Designing a nanobody against penicillin-insensitive murein endopeptidase

How does a binder hold on to a surface where oily side chains lie among charged and polar ones? It must cover the former without stranding the latter away from water or a bonding partner. That is the problem posed by this patch of helices and loops on the penicillin-insensitive murein endopeptidase of Pseudoduganella. All structures and binding outcomes here come from computation, and none has been measured.

The target sequence, possibly one domain of the protein, is: MEPLSQLQPHDSRSYFMLPQAPEEAGYYVHGTPPNGGGQYAHPAMMTMILFVEREWANIDHRKFGVGNISLANGPEYKKHESHKNGLQVDIRPIRKDGRREAVYWYQADDYDQVATGKLIALFHAYPGVHRILFNDKHASPFVTPFKDHDHHFHVELTV

The starting nanobody is: EVQLAESGGGLVEPGGSLRLSCAASGRTSSDSFMGWGRQAPGKQRELVATIFGAGILAYVDSVKGRFTISRDNAKNTVYLQMNSLKPEDTAVYYCNADPDPPGKPDELSWGQGTQVTVSS

Predicted complex (target, then binder):
């Protein structure tokens, strides 16, 4: 049996990479680096994403896009910067056509405001979600507008 | 199509309680997104509380600890228990539900509304 380290890159925090677009998942992945290099998650963040995607798959057949969480060994290159520890994630809004691409909330012909609002409510309902940043104030009462949050919403989890 | 009928609104003193009911007719699933919104005079309608999946609940901060959403799937009915009511809770309360089938670009289905007035 091969060592487990040959199956995934090492992470000094013992974090796991978000599973990369399993066929029946309610999410798809995007982000930089490719192949999940920016998607190492604190255990609580992993649990939240996987919980939400299972509930979302029962609500809507369109997948939501999961972007960056943290790099492998993320805190190691930012000594004394403990503000990011794999507890923040970027999520793309839902498109009307279901394409796995970014959309801005002001692209009314492409952006699905109602579906995005449902998805935001799922994240907000998860215990420990501290805040959600997104600039479409009409999509949800659970968001706080913040500069440059027009094509993704940002979910912060506390433990 | 789903049709929604709200009831239980009324006039109540501050600190009082009301229980709103919303009967849904037509097809819904136990996993459907259902909830309550409200519209105060001169303001836009806002979602207040939602229930979906196996009892996933979400509330706006201004009502947490005071309002409780629940659902009776056998009766296809969603409830909003409102306790410790404040004058700022005065609004028309609307029930909403996810249209069937899921996954289409759509808007939530909304009921006709029931007035809640909290006044001394």
């Amino acid at each position: 049996m091969e060592p487990l380290s040959q199956l995934q890159p090492h992470d000094s925090r013992s974090y796991f990479m978000l599973p990369q677009a399993p066929e029946e998942a309610g999410y798809y992945v995007h982000g930089t680096p490719p192949n999940g290099g920016g998607q190492y998650a604190h255990p609580a963040m992993m649990t939240m994403i996987l919980f939400v995607e299972r509930e979302w798959a029962n609500i809507d057949h369109r997948k939501f896009g999961v972007g960056n969480i943290s790099l492998a060994n993320g805190p190691e290159y930012k000594k004394h910067e403990s503000h990011k520890n794999g507890l923040q994630v970027d999520i793309r809004p839902i498109r009307k056509d279901g394409r796995r691409e970014a959309v801005y909330w002001y692209q009314a012909d492409d952006y699905d405001q109602v579906a995005t609002g449902k998805l935001i409510a799922l994240f907000h309902a998860y215990p420990g979600v501290h805040r959600i940043l997104f600039n479409d104030k009409h999509a949800s009462p659970f968001v706080t507008p913040f500069k440059d949050h027009d094509h993704h919403f940002h979910v912060e989890l506390t433990v | 199509e789903v049709q929604l009928a709200e009831s239980g609104g009324g006039l109540v003193e501050p600190g009082g309680s009301l229980r709103l009911s919303c009967a849904a007719s037509g097809r819904t699933s136990s996993d459907s997104f259902m909830g309550w919104g409200r519209q105060a005079p001169g303001k836009q309608r806002e979602l207040v509380a939602t229930i979906f999946g196996a009892g996933i609940l979400a509330y706006v901060d201004s009502v947490k600890g005071r309002f409780t959403i629940s659902r009776d799937n056998a009766k296809n009915t969603v409830y909003l228990q409102m306790n410790s009511l404040k004058p700022e809770d005065t609004a028309v309360y609307y029930c909403n539900a996810d249209p069937d089938p899921p996954g289409k670009p759509d808007e939530l289905s909304w009921g006709q509304g029931t007035q809640v007035t909290v006044s001394s």

Residues are numbered sequentially along each chain, without an antibody numbering scheme. Every substitution is in the binder, and each step is compared with the parent sequence, the best design up to that point.

1. What happens when F52D and Y59F in CDR2 are combined with P105A in CDR3? The starting design has no reliable pose, so the old residues have no known partners. The trio is predicted to be harmful. The pose remains uncertain, and the effect cannot be assigned to any one substitution.

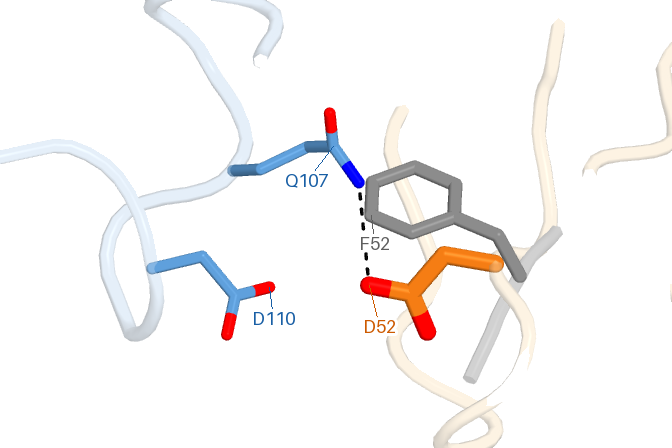
F52D near target Q107 and D110, with the old binder laid onto the new pose; the old side chain is gray, the new one orange and target residues blue. Each close-up shows one of several predicted models, with close polar atoms joined by dashes; the text counts only contacts that most of the models share.

2. What does L108A do in CDR3, where the leucine has no established contacts? The variant is predicted to bind more weakly and is set aside. Alanine offers less hydrophobic surface, but without a dependable pose, contacts cannot explain the result.

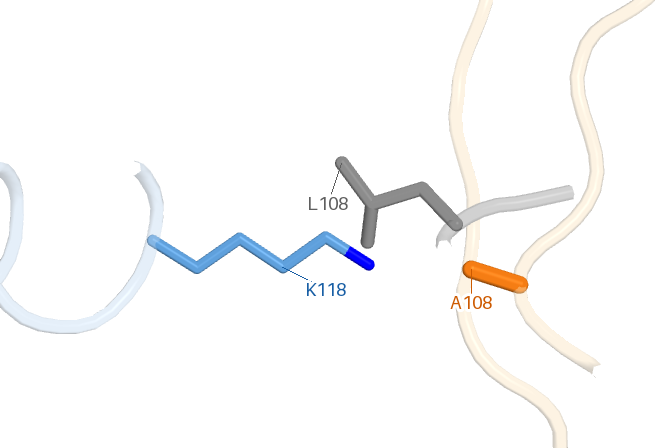
L108A near target K118, with the old binder laid onto the new pose.

3. How does F52Y fare, adding a hydroxyl to a CDR2 ring whose partners are still unknown? It is predicted to be deleterious. No clear pose emerges, though one possibility is that the ring's tip suits nonpolar surroundings.

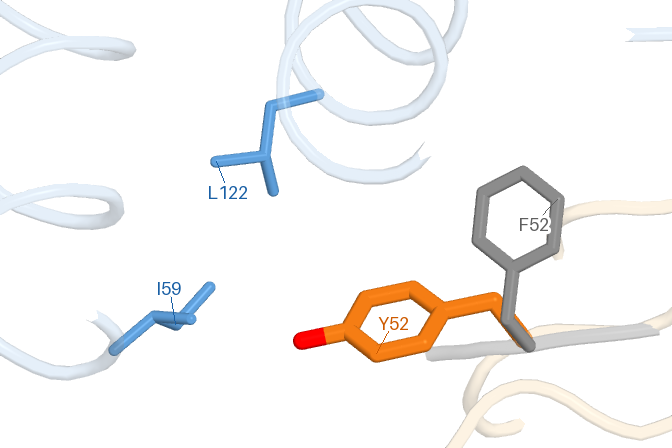
F52Y near target I59 and L122, with the old binder laid onto the new pose.

4. What follows from D98S, which removes a negative charge from CDR3 at a position with no defined contacts? Binding is predicted to weaken. The model again fails to settle, so a useful role for the carboxylate is only a guess.

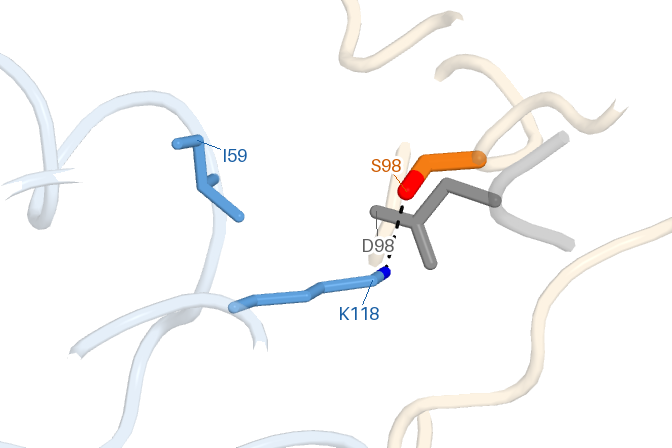
D98S with target I59 and K118.

5. What if F52L exchanges the CDR2 ring, still without assigned partners, for a branched aliphatic side chain? This is predicted to be harmful, and the starting design remains the parent sequence. The pose is unresolved, but the result suggests that hydrophobicity alone is not enough here.

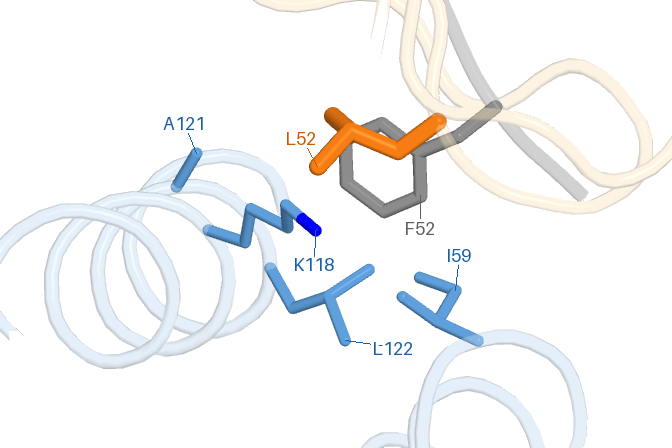
F52L with target I59, K118, A121 and L122.

6. What comes of D31N, which turns a CDR1 acid with no known contacts into an amide? It is predicted to be beneficial and enters the parent sequence. The nanobody now adopts a credible pose, in which N31 just brushes target N58. So light a contact hardly explains the gain; shedding a negative charge near a site that includes target E55 and D60 may matter more.

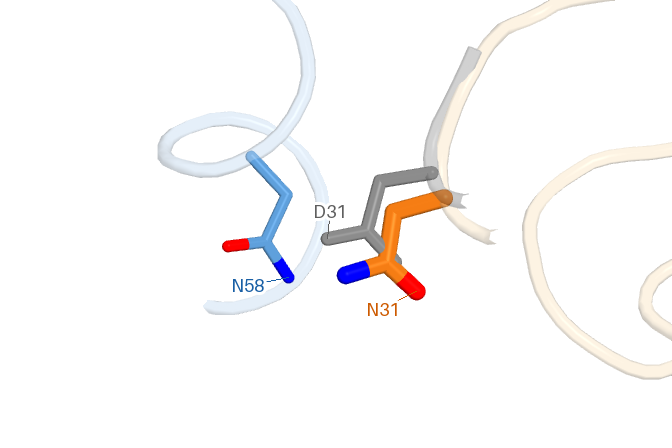
D31N with target N58.

7. What is the effect of A58M in CDR2, where the alanine rests against target F142? The variant is predicted to bind much more weakly and is discarded. The pose becomes uncertain again. Methionine could in principle pack well on an aromatic ring, so its long side chain may simply not fit this space.

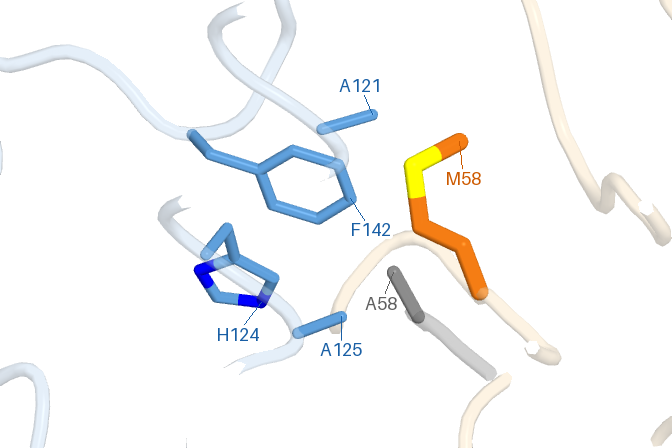
A58M with target A121, H124, A125 and F142.

8. How does L57I compare, given that this CDR2 leucine only grazes target A125? The swap is predicted to be neutral, and the parent sequence keeps leucine. Isoleucine makes the same faint contact, consistent with a peripheral position where branching matters little.

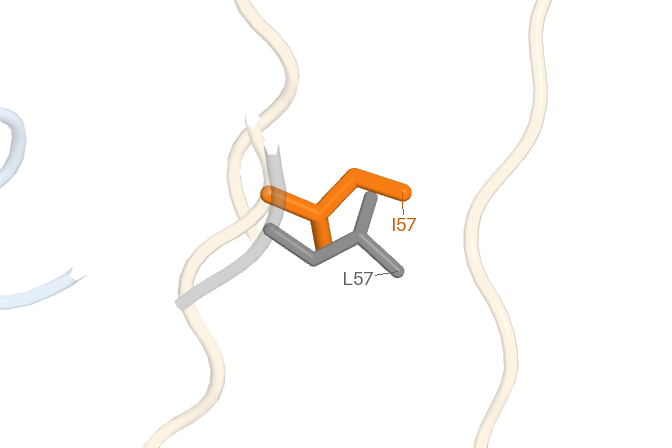
L57I, with no target residue near enough to be drawn.

9. What does F52V do, now that F52 can be seen lying against target I59, A121 and L122? It is predicted to be deleterious, and the variant has no trustworthy pose. Valine is probably too small to span this hydrophobic patch. Together with the leucine and tyrosine results, this suggests a preference for a large, wholly nonpolar ring.

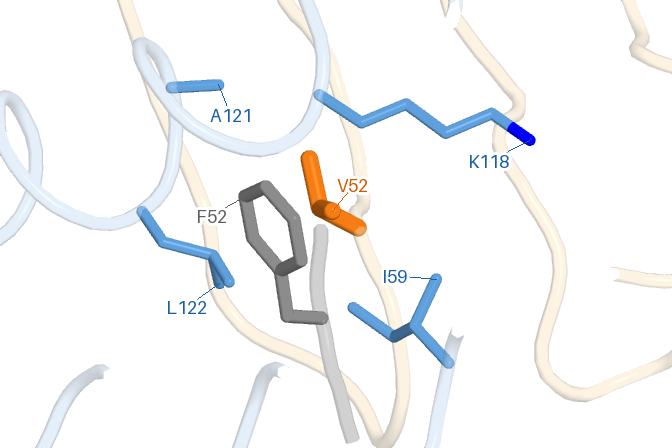
F52V with target I59, K118, A121 and L122.

10. What happens with P105E in CDR3, where the proline sits against target K96? The substitution is predicted to be very harmful. No convincing pose survives, despite the apparent chance of pairing an acid with a lysine. Proline restricts the backbone, and the loop may depend on that shape.

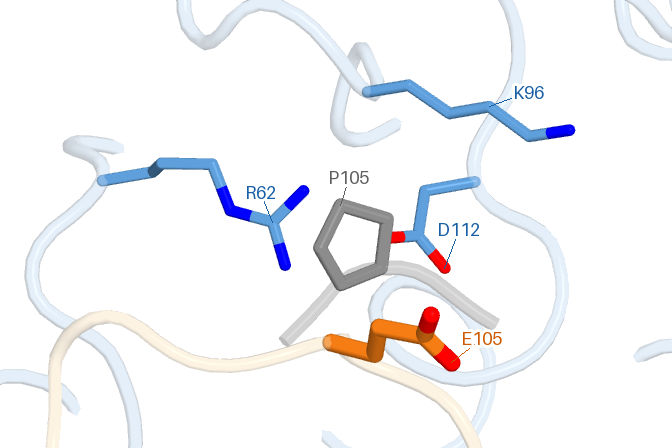
P105E with target R62, K96 and D112, the variant laid onto the earlier design's pose.

11. How do N31L and F33W in CDR1 fare together with Y59F in CDR2? Binder N31 lightly touches target N58, F33 leans on target K118, and Y59 skims target H124 and F142. The set is predicted to weaken binding and is dropped. The pose is no longer reliable. A bulkier ring could crowd the lysine, but the three effects cannot be separated.

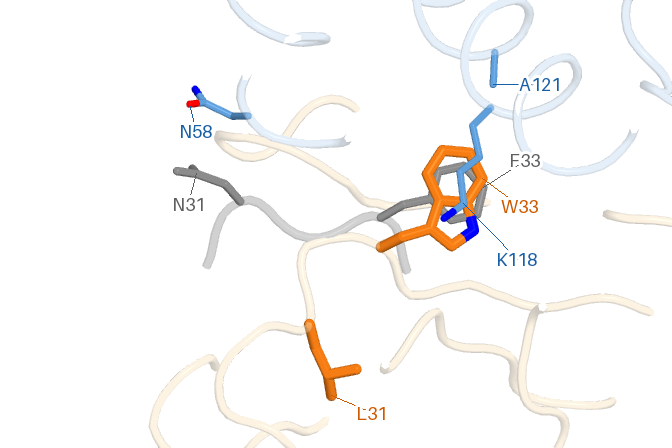
F33W and N31L with target N58, K118 and A121.

12. What about A58N, which puts an amide where the CDR2 alanine meets target F142? It is predicted to be helpful and joins D31N in the parent sequence. Binder N58 hydrogen-bonds to target H124 and the backbone of target A121, while packing against target A125 and F142. Unlike methionine, asparagine seems compact enough to fit, and it finds partners for its polar atoms.

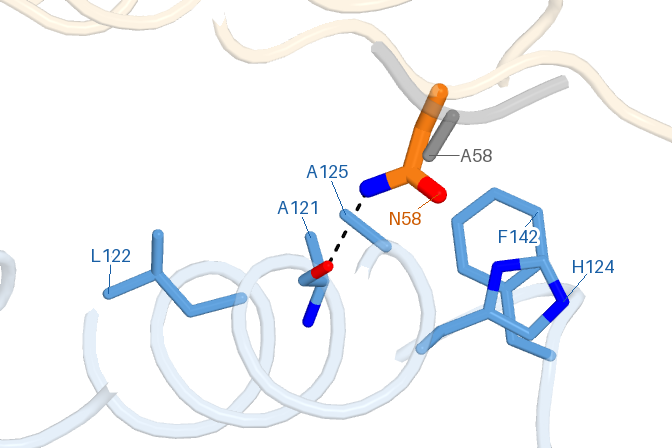
A58N with target A121, L122, H124, A125 and F142.

13. What does P102K do at a CDR3 proline that has no consistent contact with the target? It is predicted to be harmless but no improvement, so the parent sequence stands. The lysine just reaches target I59, D60 and H61, while binder framework residue L47 loses its packing on target F142. The small gain and the loss may cancel.

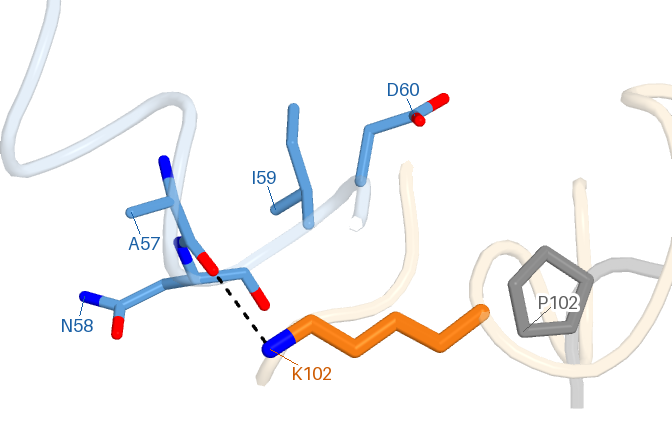
P102K with target A57, N58, I59 and D60.

14. What results from combining F52Y in CDR2 with D98E and L108V in CDR3? F52 covers target I59, K118, A121 and L122, D98 forms a salt bridge with target K118, and L108 presses on target V114. The combination is predicted to be strongly deleterious, and no dependable pose remains. Each substitution is chemically conservative, yet each alters a residue in direct contact. F52Y was unfavorable alone in an earlier background, but its share here is unknown.

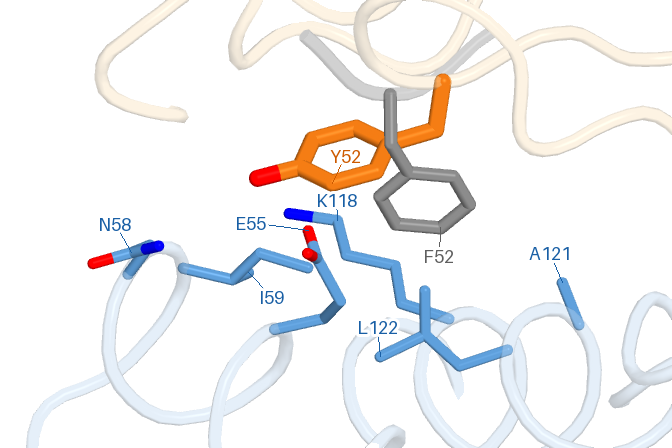
F52Y with target E55, N58, I59, K118, A121 and L122.

15. How does P105W fare, given that this CDR3 proline lies against target R62 in the current pose? The variant is predicted to bind more weakly and is not kept. Tryptophan finds no lasting contact, although its ring could in principle stack on arginine. As with glutamate, losing proline's backbone constraint is a plausible cause.

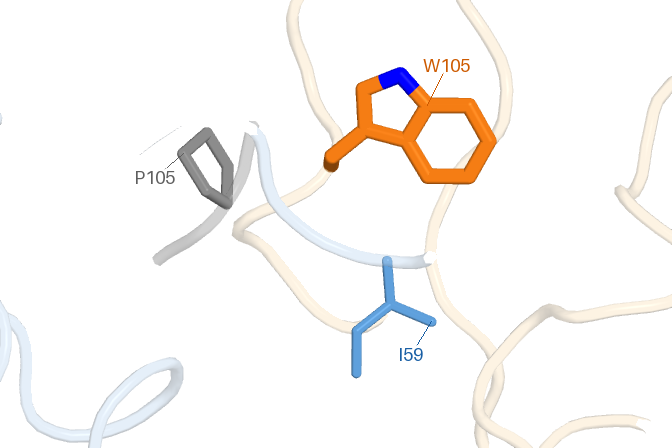
P105W near target I59, with the old binder laid onto the new pose.

16. What is the effect of Y59N, where the CDR2 tyrosine makes only glancing contact with target H124 and F142? It is predicted to be harmful, leaving the parent sequence unchanged. Asparagine retains just the faint touch on target F142, and binder L47 no longer packs there. The tyrosine may support neighboring residues, though the L47 contact also disappears in step 13 with no net predicted cost.

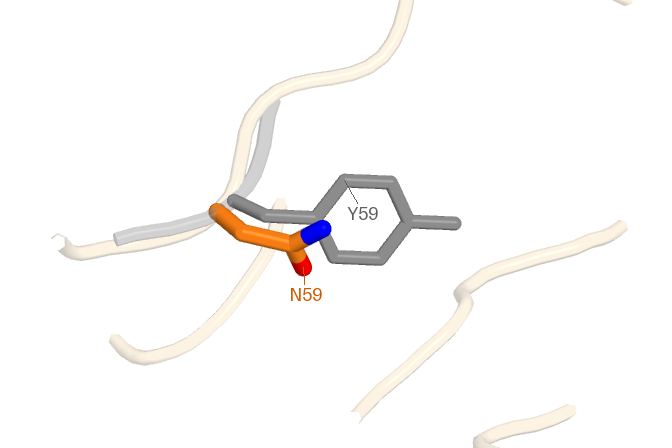
Y59N, with no target residue near enough to be drawn.

17. What happens when L57I in CDR2 is combined with P102K and D106S in CDR3? L57 grazes target A125, P102 has no regular partner, and the backbone of D106 hydrogen-bonds to target D112. This variant is predicted to bind much more tightly and becomes the parent sequence. I57 still only brushes target A125. K102 hydrogen-bonds to the backbone of target A57, packs along target N58, I59 and D60, and bonds through its own backbone to target H61. S106 keeps the backbone bond to target D112, adds a hydrogen bond to target R62 and nestles against target V114 and A115. Binder P101 also comes to rest on target I59. Removing an acid next to target D112 may let the loop settle closer. L57I and P102K were each predicted to be neutral alone, which points to D106S or to cooperation among the three, but D106S is never tested by itself.

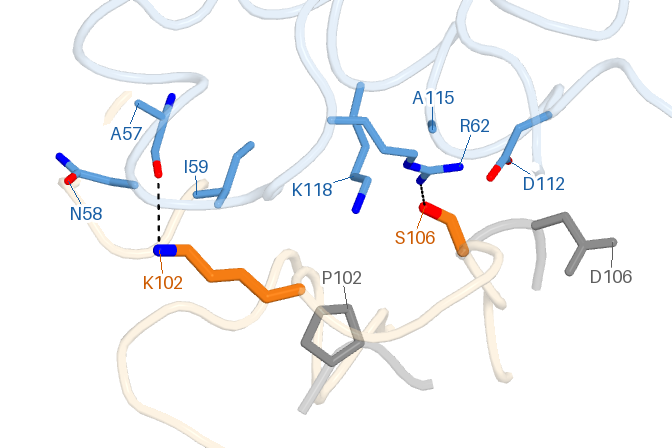
D106S and P102K with target A57, N58, I59, R62, D112, A115 and K118.

The best design overall comes from step 17 and carries D31N, L57I, A58N, P102K and D106S. It has a well-defined modelled interface and is predicted to bind far more tightly than the start.

Its sequence is: EVQLAESGGGLVEPGGSLRLSCAASGRTSSNSFMGWGRQAPGKQRELVATIFGAGIINYVDSVKGRFTISRDNAKNTVYLQMNSLKPEDTAVYYCNADPDPKGKPSELSWGQGTQVTVSS

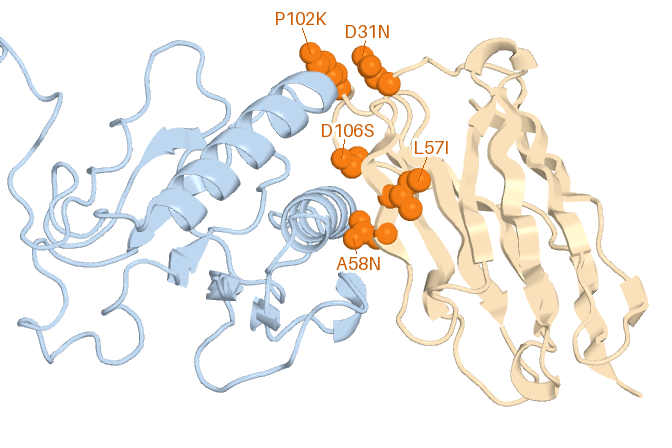
The whole final complex, with the target pale blue, the binder pale orange and side chains that differ from the start as orange spheres.

What, then, does this target want from a binder? The predictions favor a hydrophobic center, with binder F52 on target I59, K118, A121 and L122, and binder I56 on target F51, E55 and L122. Target K118 is also met by the ring of binder F33 and the charge of binder D98. At binder position 58 they favor a compact amide that bonds to target H124 and the backbone of target A121 and A125. Nearby, framework residues L47 and V60 cover target P141, with L47 also reaching target F142.

In CDR3, the predictions favor proline at 105 and leucine at 108, the latter against target V114. Lysine at 102 and serine at 106 are favored as part of a combination, adding hydrogen bonds around target A57 to R62. A neutral amide is preferred to an acid at binder position 31.

The predictions argue against shrinking F52 or adding a hydroxyl to it, removing the acid at 98, trimming L108 or Y59, placing a long side chain at 58, and replacing P105, even with a residue that looks complementary to the target's nearby charges.